# Designing a minibinder for a DjlA N-terminal domain protein

The target is the co-chaperone DjlA N-terminal domain-containing protein from Methylomonas.

Target sequence: MLEQIKFFFEKHLSLPSPEVATEMQLQEALTALMTEMMTMDDVCQDVERTKILSLVKQCFSLSTEQAETLLANAEQMRRQAVDYYQFTSTINQCLSPEEKTTFVKSLWQIAYADGNIDPQEEYMVRKIADLLGVSHTDFILAKLRANPNP

Starting binder: SRLIEEAIDIGYRVYRDHRERIERRFRRMPSTPSGDQEEASLLRELDRRFARALAEMIAELQQ

Backbone model:
């Protein structure tokens, strides 16, 4: 009796689950955040774009054509977004804390691609790391590990 | 009756548990306009479902 009453409320109060993010949606979210690094320096965008393509090909096992399509789609999504929520919510749903720190390392690698990191690039990586809940300690460690000149 | 009172108590406990889960999910995330809007939408839908479920349960137990 009382267990059937509880089951009735559990059934009626279960909200539709958010659709589980697909692998494509995760790849798009990660790539969209990577493109934030490109808008910091118009003069060096080719170097940064090449680095992003290399990272997504390696990390997601994509062909060059697939990686270029992914990047184009991600740039479009970022331009249309009101804030970062659609990207950060997907990443927070799918990635462990360790995987998020690995992603922050990738952001640092993009920033290092055209030489020493300027303050605007560092600010952008910190902003993204904060949105993903990556600790300050892990943010700094990711920077050190991404530095090509340790 | 006592059964109706127990059903209401059970309903509120289930509702509170679901509400706390939604609030916990969004408490762990940085605040953004889109995230705040999604949380509010989920809480409104939960409230709507609870009111409907409560009314249906009471009507069922009164017959």
């Amino acid at each position: 009796m009382l267990e059937q009453i509880k089951f009735f409320f559990e059934k009626h109060l279960s909200l539709p689950s958010p659709e589980v993010a697909t692998e494509m949606q995760l790849q798009e979210a990660l790539t969209a955040l990577m493109t934030e690094m490109m808008t910091m320096d118009d003069v060096c965008q080719d170097v940064e774009r090449t680095k992003i393509l290399s990272l997504v090909k390696q990390c997601f096992s994509l062909s060059t054509e697939q990686a270029e399509t992914l990047l184009a789609n991600a740039e479009q999504m970022r331009r249309q977004a009101v804030d970062y929520y659609q990207f950060t919510s997907t990443i927070n749903q799918c990635l462990s804390p360790e995987e998020k720190t690995t992603f922050v390392k990738s952001l640092w690698q993009i920033a290092y691609a055209d030489g020493n990191i300027d303050p605007q690039e560092e600010y952008m990586v910190r902003k993204i790391a904060d949105l993903l809940g990556v600790s300050h300690t892990d943010f700094i460690l990711a920077k050190l590990r991404a530095n090509p000149n340790p | 009756s006592r059964l109706i009172e127990e059903a209401i108590d059970i309903g509120y406990r289930v509702y509170r548990d679901h509400r706390e889960r939604i609030e916990r999910r969004f408490r762990r995330m940085p605040s953004t306009p889109s995230g705040d809007q999604e949380e509010a939408s989920l809480l409104r839908e939960l409230d709507r479902r609870f009111a409907r479920a409560l009314a249906e349960m009471i009507a069922e137990l009164q017959q």

All structures and effects described here come from computed predictions, not measurements.

## The binder's two helices

What do Ser34→Gln and Ser41→Phe do in the binder's second helix? The starting design has no reliable pose, so neither serine has known contacts. The pair is strongly favored by the calculation and becomes the reference, the design to beat. Phe41 rests against target Ala21, Met24, Gln25 and Glu28, while Gln34 only grazes target Gln93. The ring probably supplies an anchor, though this round cannot separate the mutations.

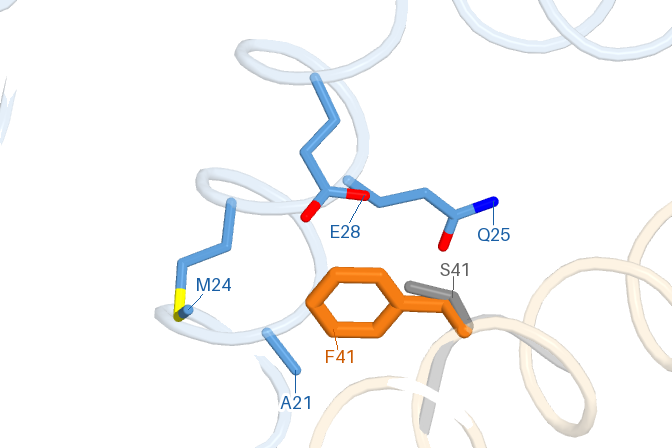
Ser41→Phe beside target Ala21, Met24, Gln25 and Glu28, with the old side chain gray, the new one orange and the target blue. Throughout, dashed lines are the polar contacts of just the one model drawn; some don't hold up in repeat predictions, and the text doesn't count them.

How do Tyr12→Arg, Val14→Ile and Ile22→Leu affect the first helix? Tyr12 makes no consistent contact, Val14 meets target Phe9 and Glu10, and Ile22 meets target Leu15. This design ranks better, and all three mutations carry forward. Ile14 also reaches target Lys6 and Leu13, Arg12 stays clear, and binder Leu46 joins Leu22 on target Leu15. Fuller nonpolar packing may explain the gain.

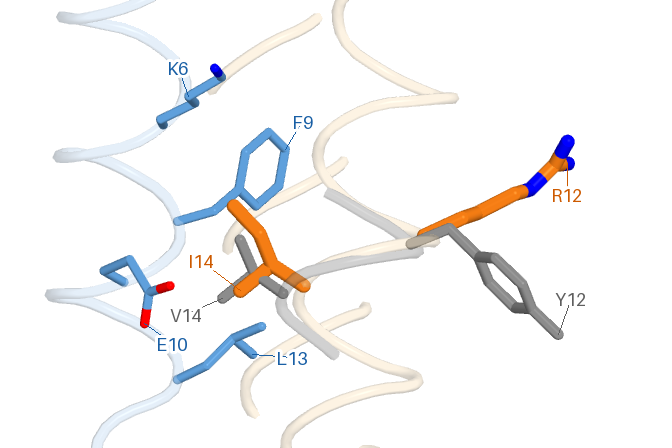
Val14→Ile and Tyr12→Arg, with target Lys6, Phe9, Glu10 and Leu13.

What follows from Ala7→Thr, Gln37→Lys and Arg48→Glu? Ala7 sits on target Ile5, and Gln37 hydrogen-bonds to target Ser89. Arg48 forms a salt bridge with target Glu28 and leans on Asn73. Predicted binding is much weaker, with no dependable pose. Repulsion between binder Glu48 and target Glu28 is one plausible cause.

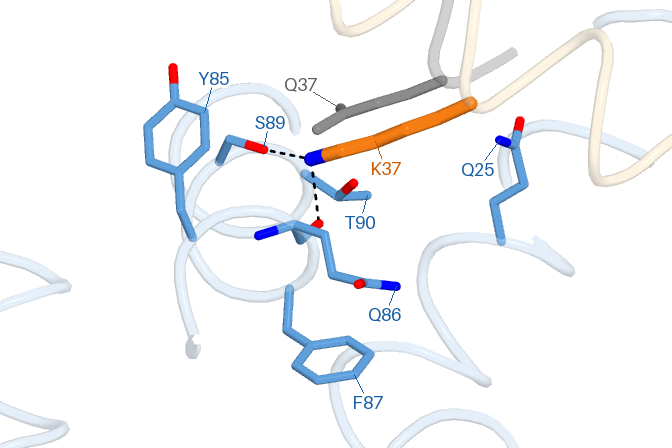
Gln37→Lys, with target residues including Gln86, Ser89 and Thr90.

What about Gly11→Ala? The glycine only brushes target Phe9. The ranking hardly moves, and the reference stays. The new methyl group meets Phe9 but binder Phe50 loses that contact, perhaps an even trade.

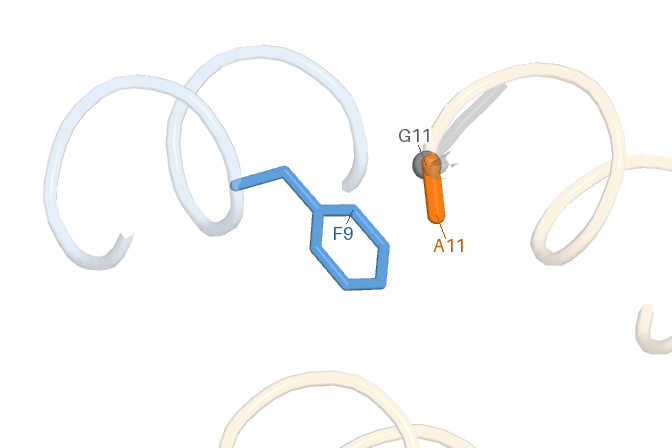
Gly11→Ala beside target Phe9.

## Around target Glu28 and the N-terminal helix

What does Arg48→Leu do alone? Arginine pairs with target Glu28 and lies against Asn73. The mutation is heavily disfavored by the calculation. Leucine cannot form the salt bridge and scarcely reaches Asn73, suggesting that this spot needs a long, positive side chain.

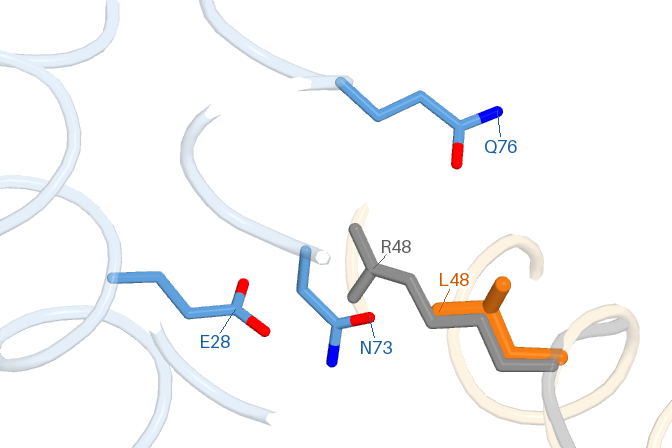
Arg48→Leu, with target Glu28, Asn73 and Gln76.

How do Tyr15→Phe, Phe41→Glu and Arg49→Met fare? Tyr15 grazes target Leu13, and Phe41 covers the patch around target Ala21 and Met24. Arg49 hydrogen-bonds to the backbone of target Ser14 and touches Leu15. The variant ranks far worse and has no trustworthy pose. Putting an acid in place of the ring, near target Glu28, could be responsible, as could losing the hydrogen bond.

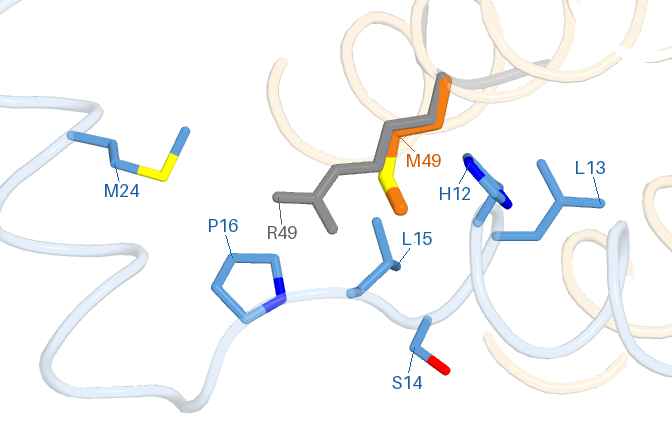
Arg49→Met, overlaid on the reference pose, with target residues including Ser14 and Leu15.

What happens with Ile10→Thr, Arg48→Glu and Glu56→Arg? Ile10 lies against target Leu2, Ile5 and Lys6, Arg48 holds its salt bridge, and Glu56 skims target Phe8 and His12. The design is predicted to bind much more weakly. Thr10 keeps the same neighbors and Arg56 settles on Phe8, but Glu48 loses the bridge and most of the contact with target Asn73. That loss is the likeliest explanation.

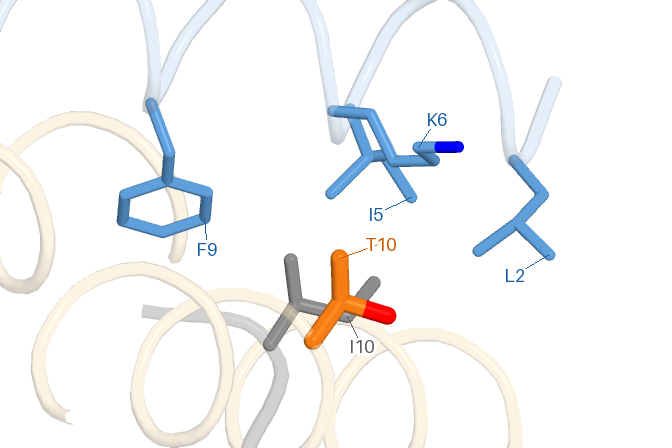
Ile10→Thr, with target Leu2, Ile5, Lys6 and Phe9.

And Glu6→Met, His18→Gln and Glu45→Pro? Glu6 grazes target Leu2, His18 rests on target Leu13, and Glu45 touches target Leu15 while lying near the like-charged Glu28. The calculation strongly disfavors the set and finds no reliable pose. Proline removes a backbone hydrogen-bond donor mid-helix, so distortion may outweigh any relief of charge repulsion.

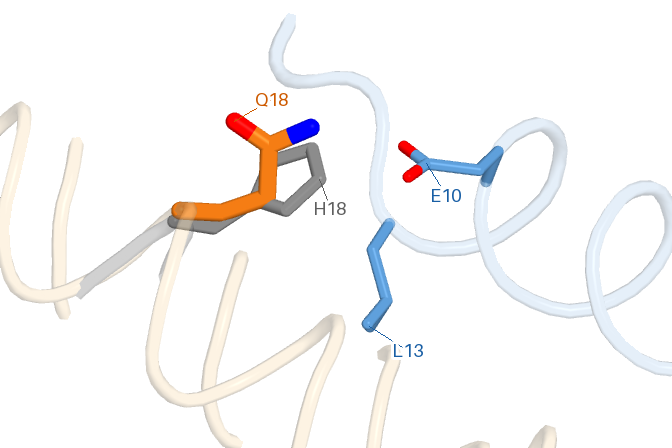
His18→Gln, overlaid on the reference pose, with target Glu10 and Leu13.

What is the effect of Phe50→Leu? The binder's ring contacts target Phe9 and Leu13. Predicted binding is about the same, so the reference keeps Phe50. Leucine retains only Leu13, but other binder residues still cover Phe9, which may make the ring dispensable.

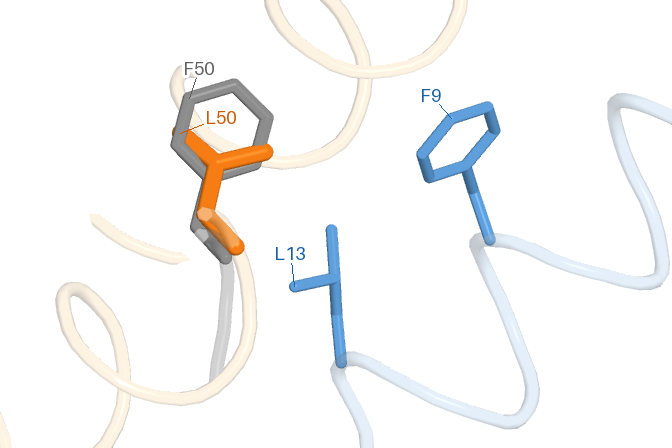
Phe50→Leu, with target Phe9 and Leu13.

What comes of Ile14→Val, His18→Glu and Phe41→Ala? Ile14 spans target Lys6, Phe9, Glu10 and Leu13, His18 shares Leu13, and Phe41 occupies the patch by target Met24. The result ranks far worse, and its pose is uncertain. Trimming nonpolar surface from both helices probably contributes, and binder Glu18 could also repel target Glu10.

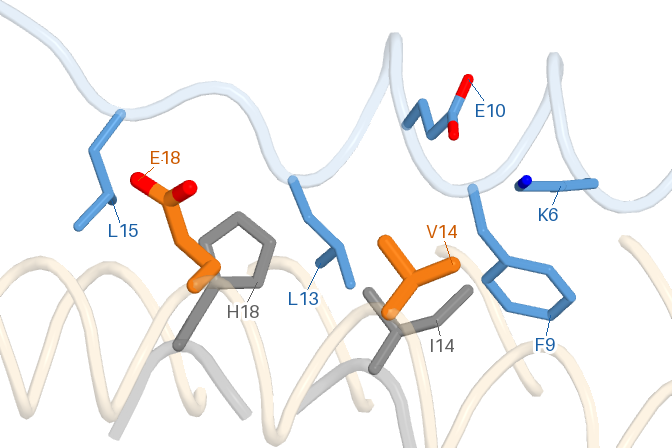
Ile14→Val and His18→Glu, with target Lys6, Phe9, Glu10, Leu13 and Leu15.

How does the pair Ala7→Glu and Leu54→Ser compare? Ala7 contacts target Ile5, and Leu54 contacts target Phe9. It ranks level with the reference and is not kept. Glu7 still meets Ile5, while Ser54 only brushes Phe9. Binder Ile10 and Ile14 lose target Lys6 and Phe9 respectively, perhaps offset by a new hydrogen bond from binder Glu56 to target His12.

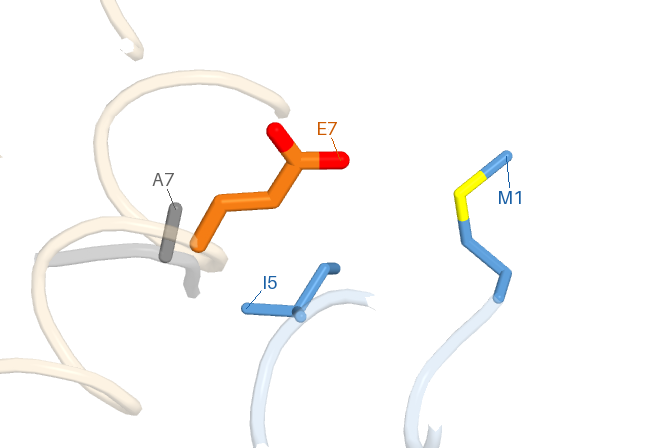
Ala7→Glu, with target Met1 and Ile5.

## The target helix from Ala21 to Glu28

What do Gln37→Arg and Phe41→Ala do together? Gln37 hydrogen-bonds to target Ser89, and Phe41 lies across target Ala21, Met24, Gln25 and Glu28. The variant is predicted to bind worse. Arg37 trades the hydrogen bond for contact with target Gln93, and Ala41 keeps only Ala21 and Gln25. Binder Glu38 and Leu42 now meet target Pro18, with Glu38 near the like-charged Glu19. Either mutation could account for the drop.

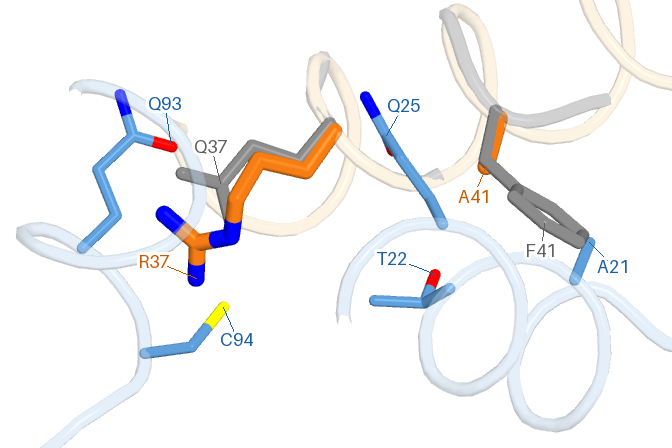
Phe41→Ala and Gln37→Arg, with target residues including Ala21, Gln25 and Gln93.

Where does Glu38→Phe lead? The glutamate makes only glancing contact with target Gln25. This design is predicted to bind far more tightly and becomes the reference. Phe38 lies on target Ala21, one helical turn from binder Phe41, although binder Leu46 and Arg49 lose contact with target Leu15. The ring likely extends the nonpolar patch while removing an acid from an acidic neighborhood.

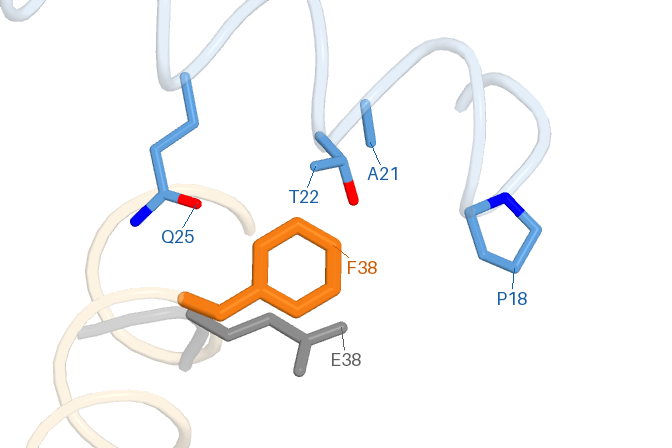
Glu38→Phe, with target Pro18, Ala21, Thr22 and Gln25.

What about Leu22→Phe with Arg48→Met? Leu22 now only skims target Leu15, and Arg48 still pairs with target Glu28 and touches Asn73. The combination ranks much worse. Phe22 remains marginal, and Met48 keeps Asn73 but lacks the charge for Glu28. Binder Arg44 takes up a bridge to Glu28 and Gln37 bonds to the backbone of target Gln86, apparently without making up the loss.

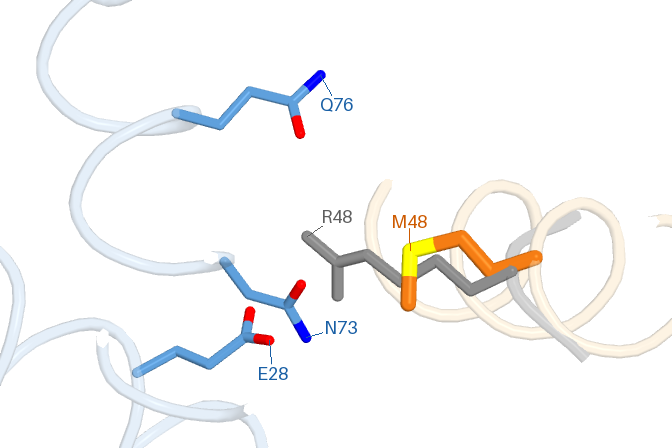
Arg48→Met in the double mutant, with target Glu28, Asn73 and Gln76.

How does Arg48→Met fare by itself? The arginine's partners are again target Glu28 and Asn73. Predicted binding is far weaker, so this mutation suffices to explain the previous round. Met48 touches Asn73 and binder Arg44 again bridges to Glu28. It seems to matter which position supplies the charge.

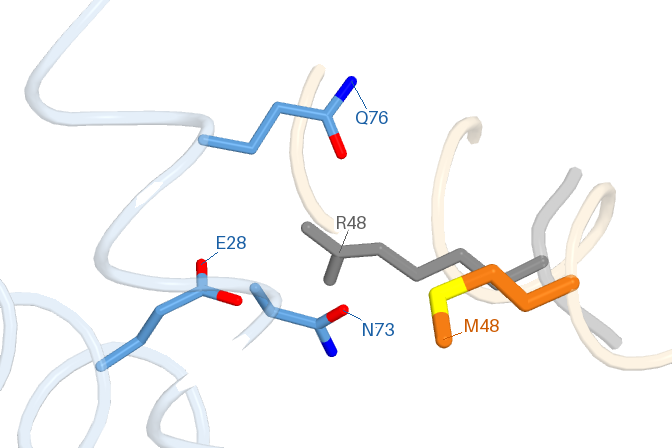
Arg48→Met alone, with target Glu28, Asn73 and Gln76.

What results from Leu46→Arg and Arg48→Glu? Leu46 rests on target Leu13, and Arg48 bridges to target Glu28. The pair is sharply disfavored by the calculation, leaving no credible pose. A charge against a leucine and an acid facing an acid are both plausible causes.

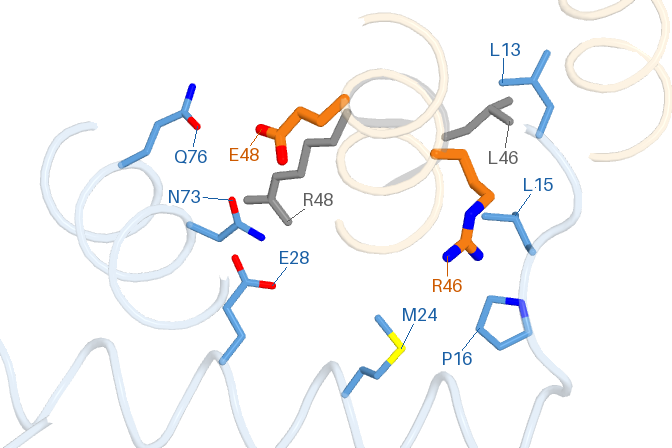
Leu46→Arg and Arg48→Glu, overlaid on the reference pose, with target residues including Leu13, Leu15 and Glu28.

## Near target Gln93, Phe9 and Leu2

What does Gln34→Glu change? The glutamine lightly touches target Tyr85 and Gln93. The ranking is essentially unchanged, and Gln34 stays. Glu34 lies against Gln93 and hydrogen-bonds to it, but a bond at the rim may gain little over one to water.

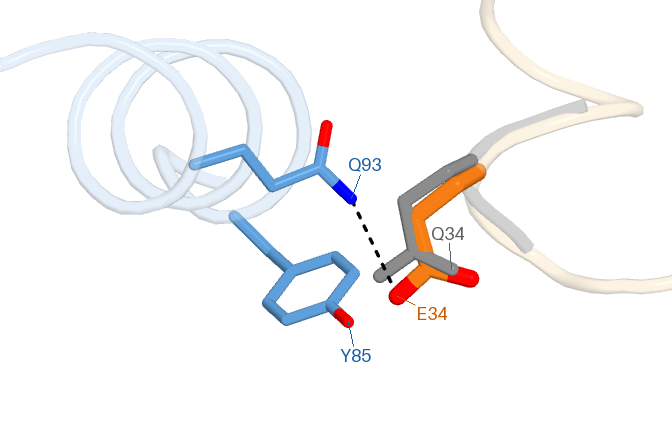
Gln34→Glu, with target Tyr85 and Gln93.

How does Phe50→Leu behave in the current reference? Phe50 still contacts target Phe9 and Leu13. The calculation again shows no clear preference, and the mutation is not kept. Leu50 holds only Leu13, binder His18 loses Leu13, and binder Leu46 regains target Leu15. The nonpolar contacts seem to redistribute at little cost.

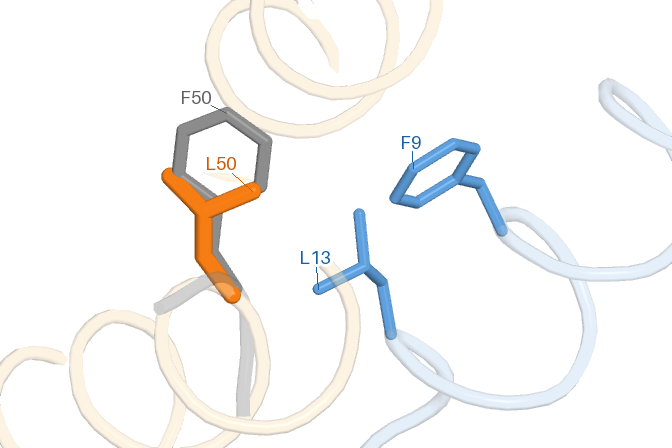
Phe50→Leu, with target Phe9 and Leu13.

What does Glu6→Arg do? Glu6 now rests against target Leu2. Predicted binding is about as tight as before, so the reference stands. Arg6 also meets Leu2, suggesting that this contact uses the carbon chain and is indifferent to the sign of the charge.

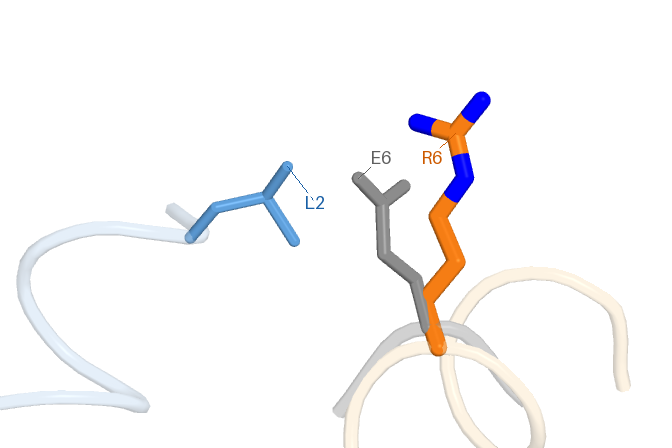
Glu6→Arg beside target Leu2.

## What this target wants

The best design carries Tyr12→Arg, Val14→Ile, Ile22→Leu, Ser34→Gln, Glu38→Phe and Ser41→Phe. It ranks far better than the start, and its interface is predicted with confidence.

Final binder: SRLIEEAIDIGRRIYRDHRERLERRFRRMPSTPQGDQFEAFLLRELDRRFARALAEMIAELQQ

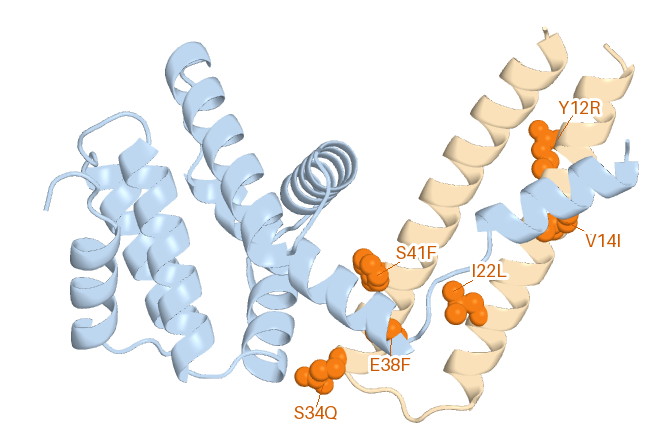
The final complex, with the target pale blue, the binder pale orange and the mutated side chains as orange spheres.

The predictions favor large nonpolar side chains at binder positions 38 and 41, covering target Ala21 and the stretch from Met24 to Glu28. They also favor arginine at 48, paired with target Glu28. Single mutations support Phe38 and Arg48, whereas the case for Phe41 rests on combined changes.

A broad, mostly nonpolar surface completes the modelled interface. Binder Ile10, Ile14, Leu46, Phe50, Ala53, Leu54 and Met57 cover the target's N-terminal helix, including Ile5, Phe8, Phe9 and Leu13. Binder Gln37 and Arg49 add hydrogen bonds to target Ser89 and the Ser14 backbone, though neither is tested alone. Positions 6, 11, 34 and 50 tolerate the single mutations tried.

The calculations argue most clearly against replacing Arg48 with a neutral or acidic residue. With less certainty, they also discourage a small or acidic residue at 41, a charge at 46 and proline within the second helix.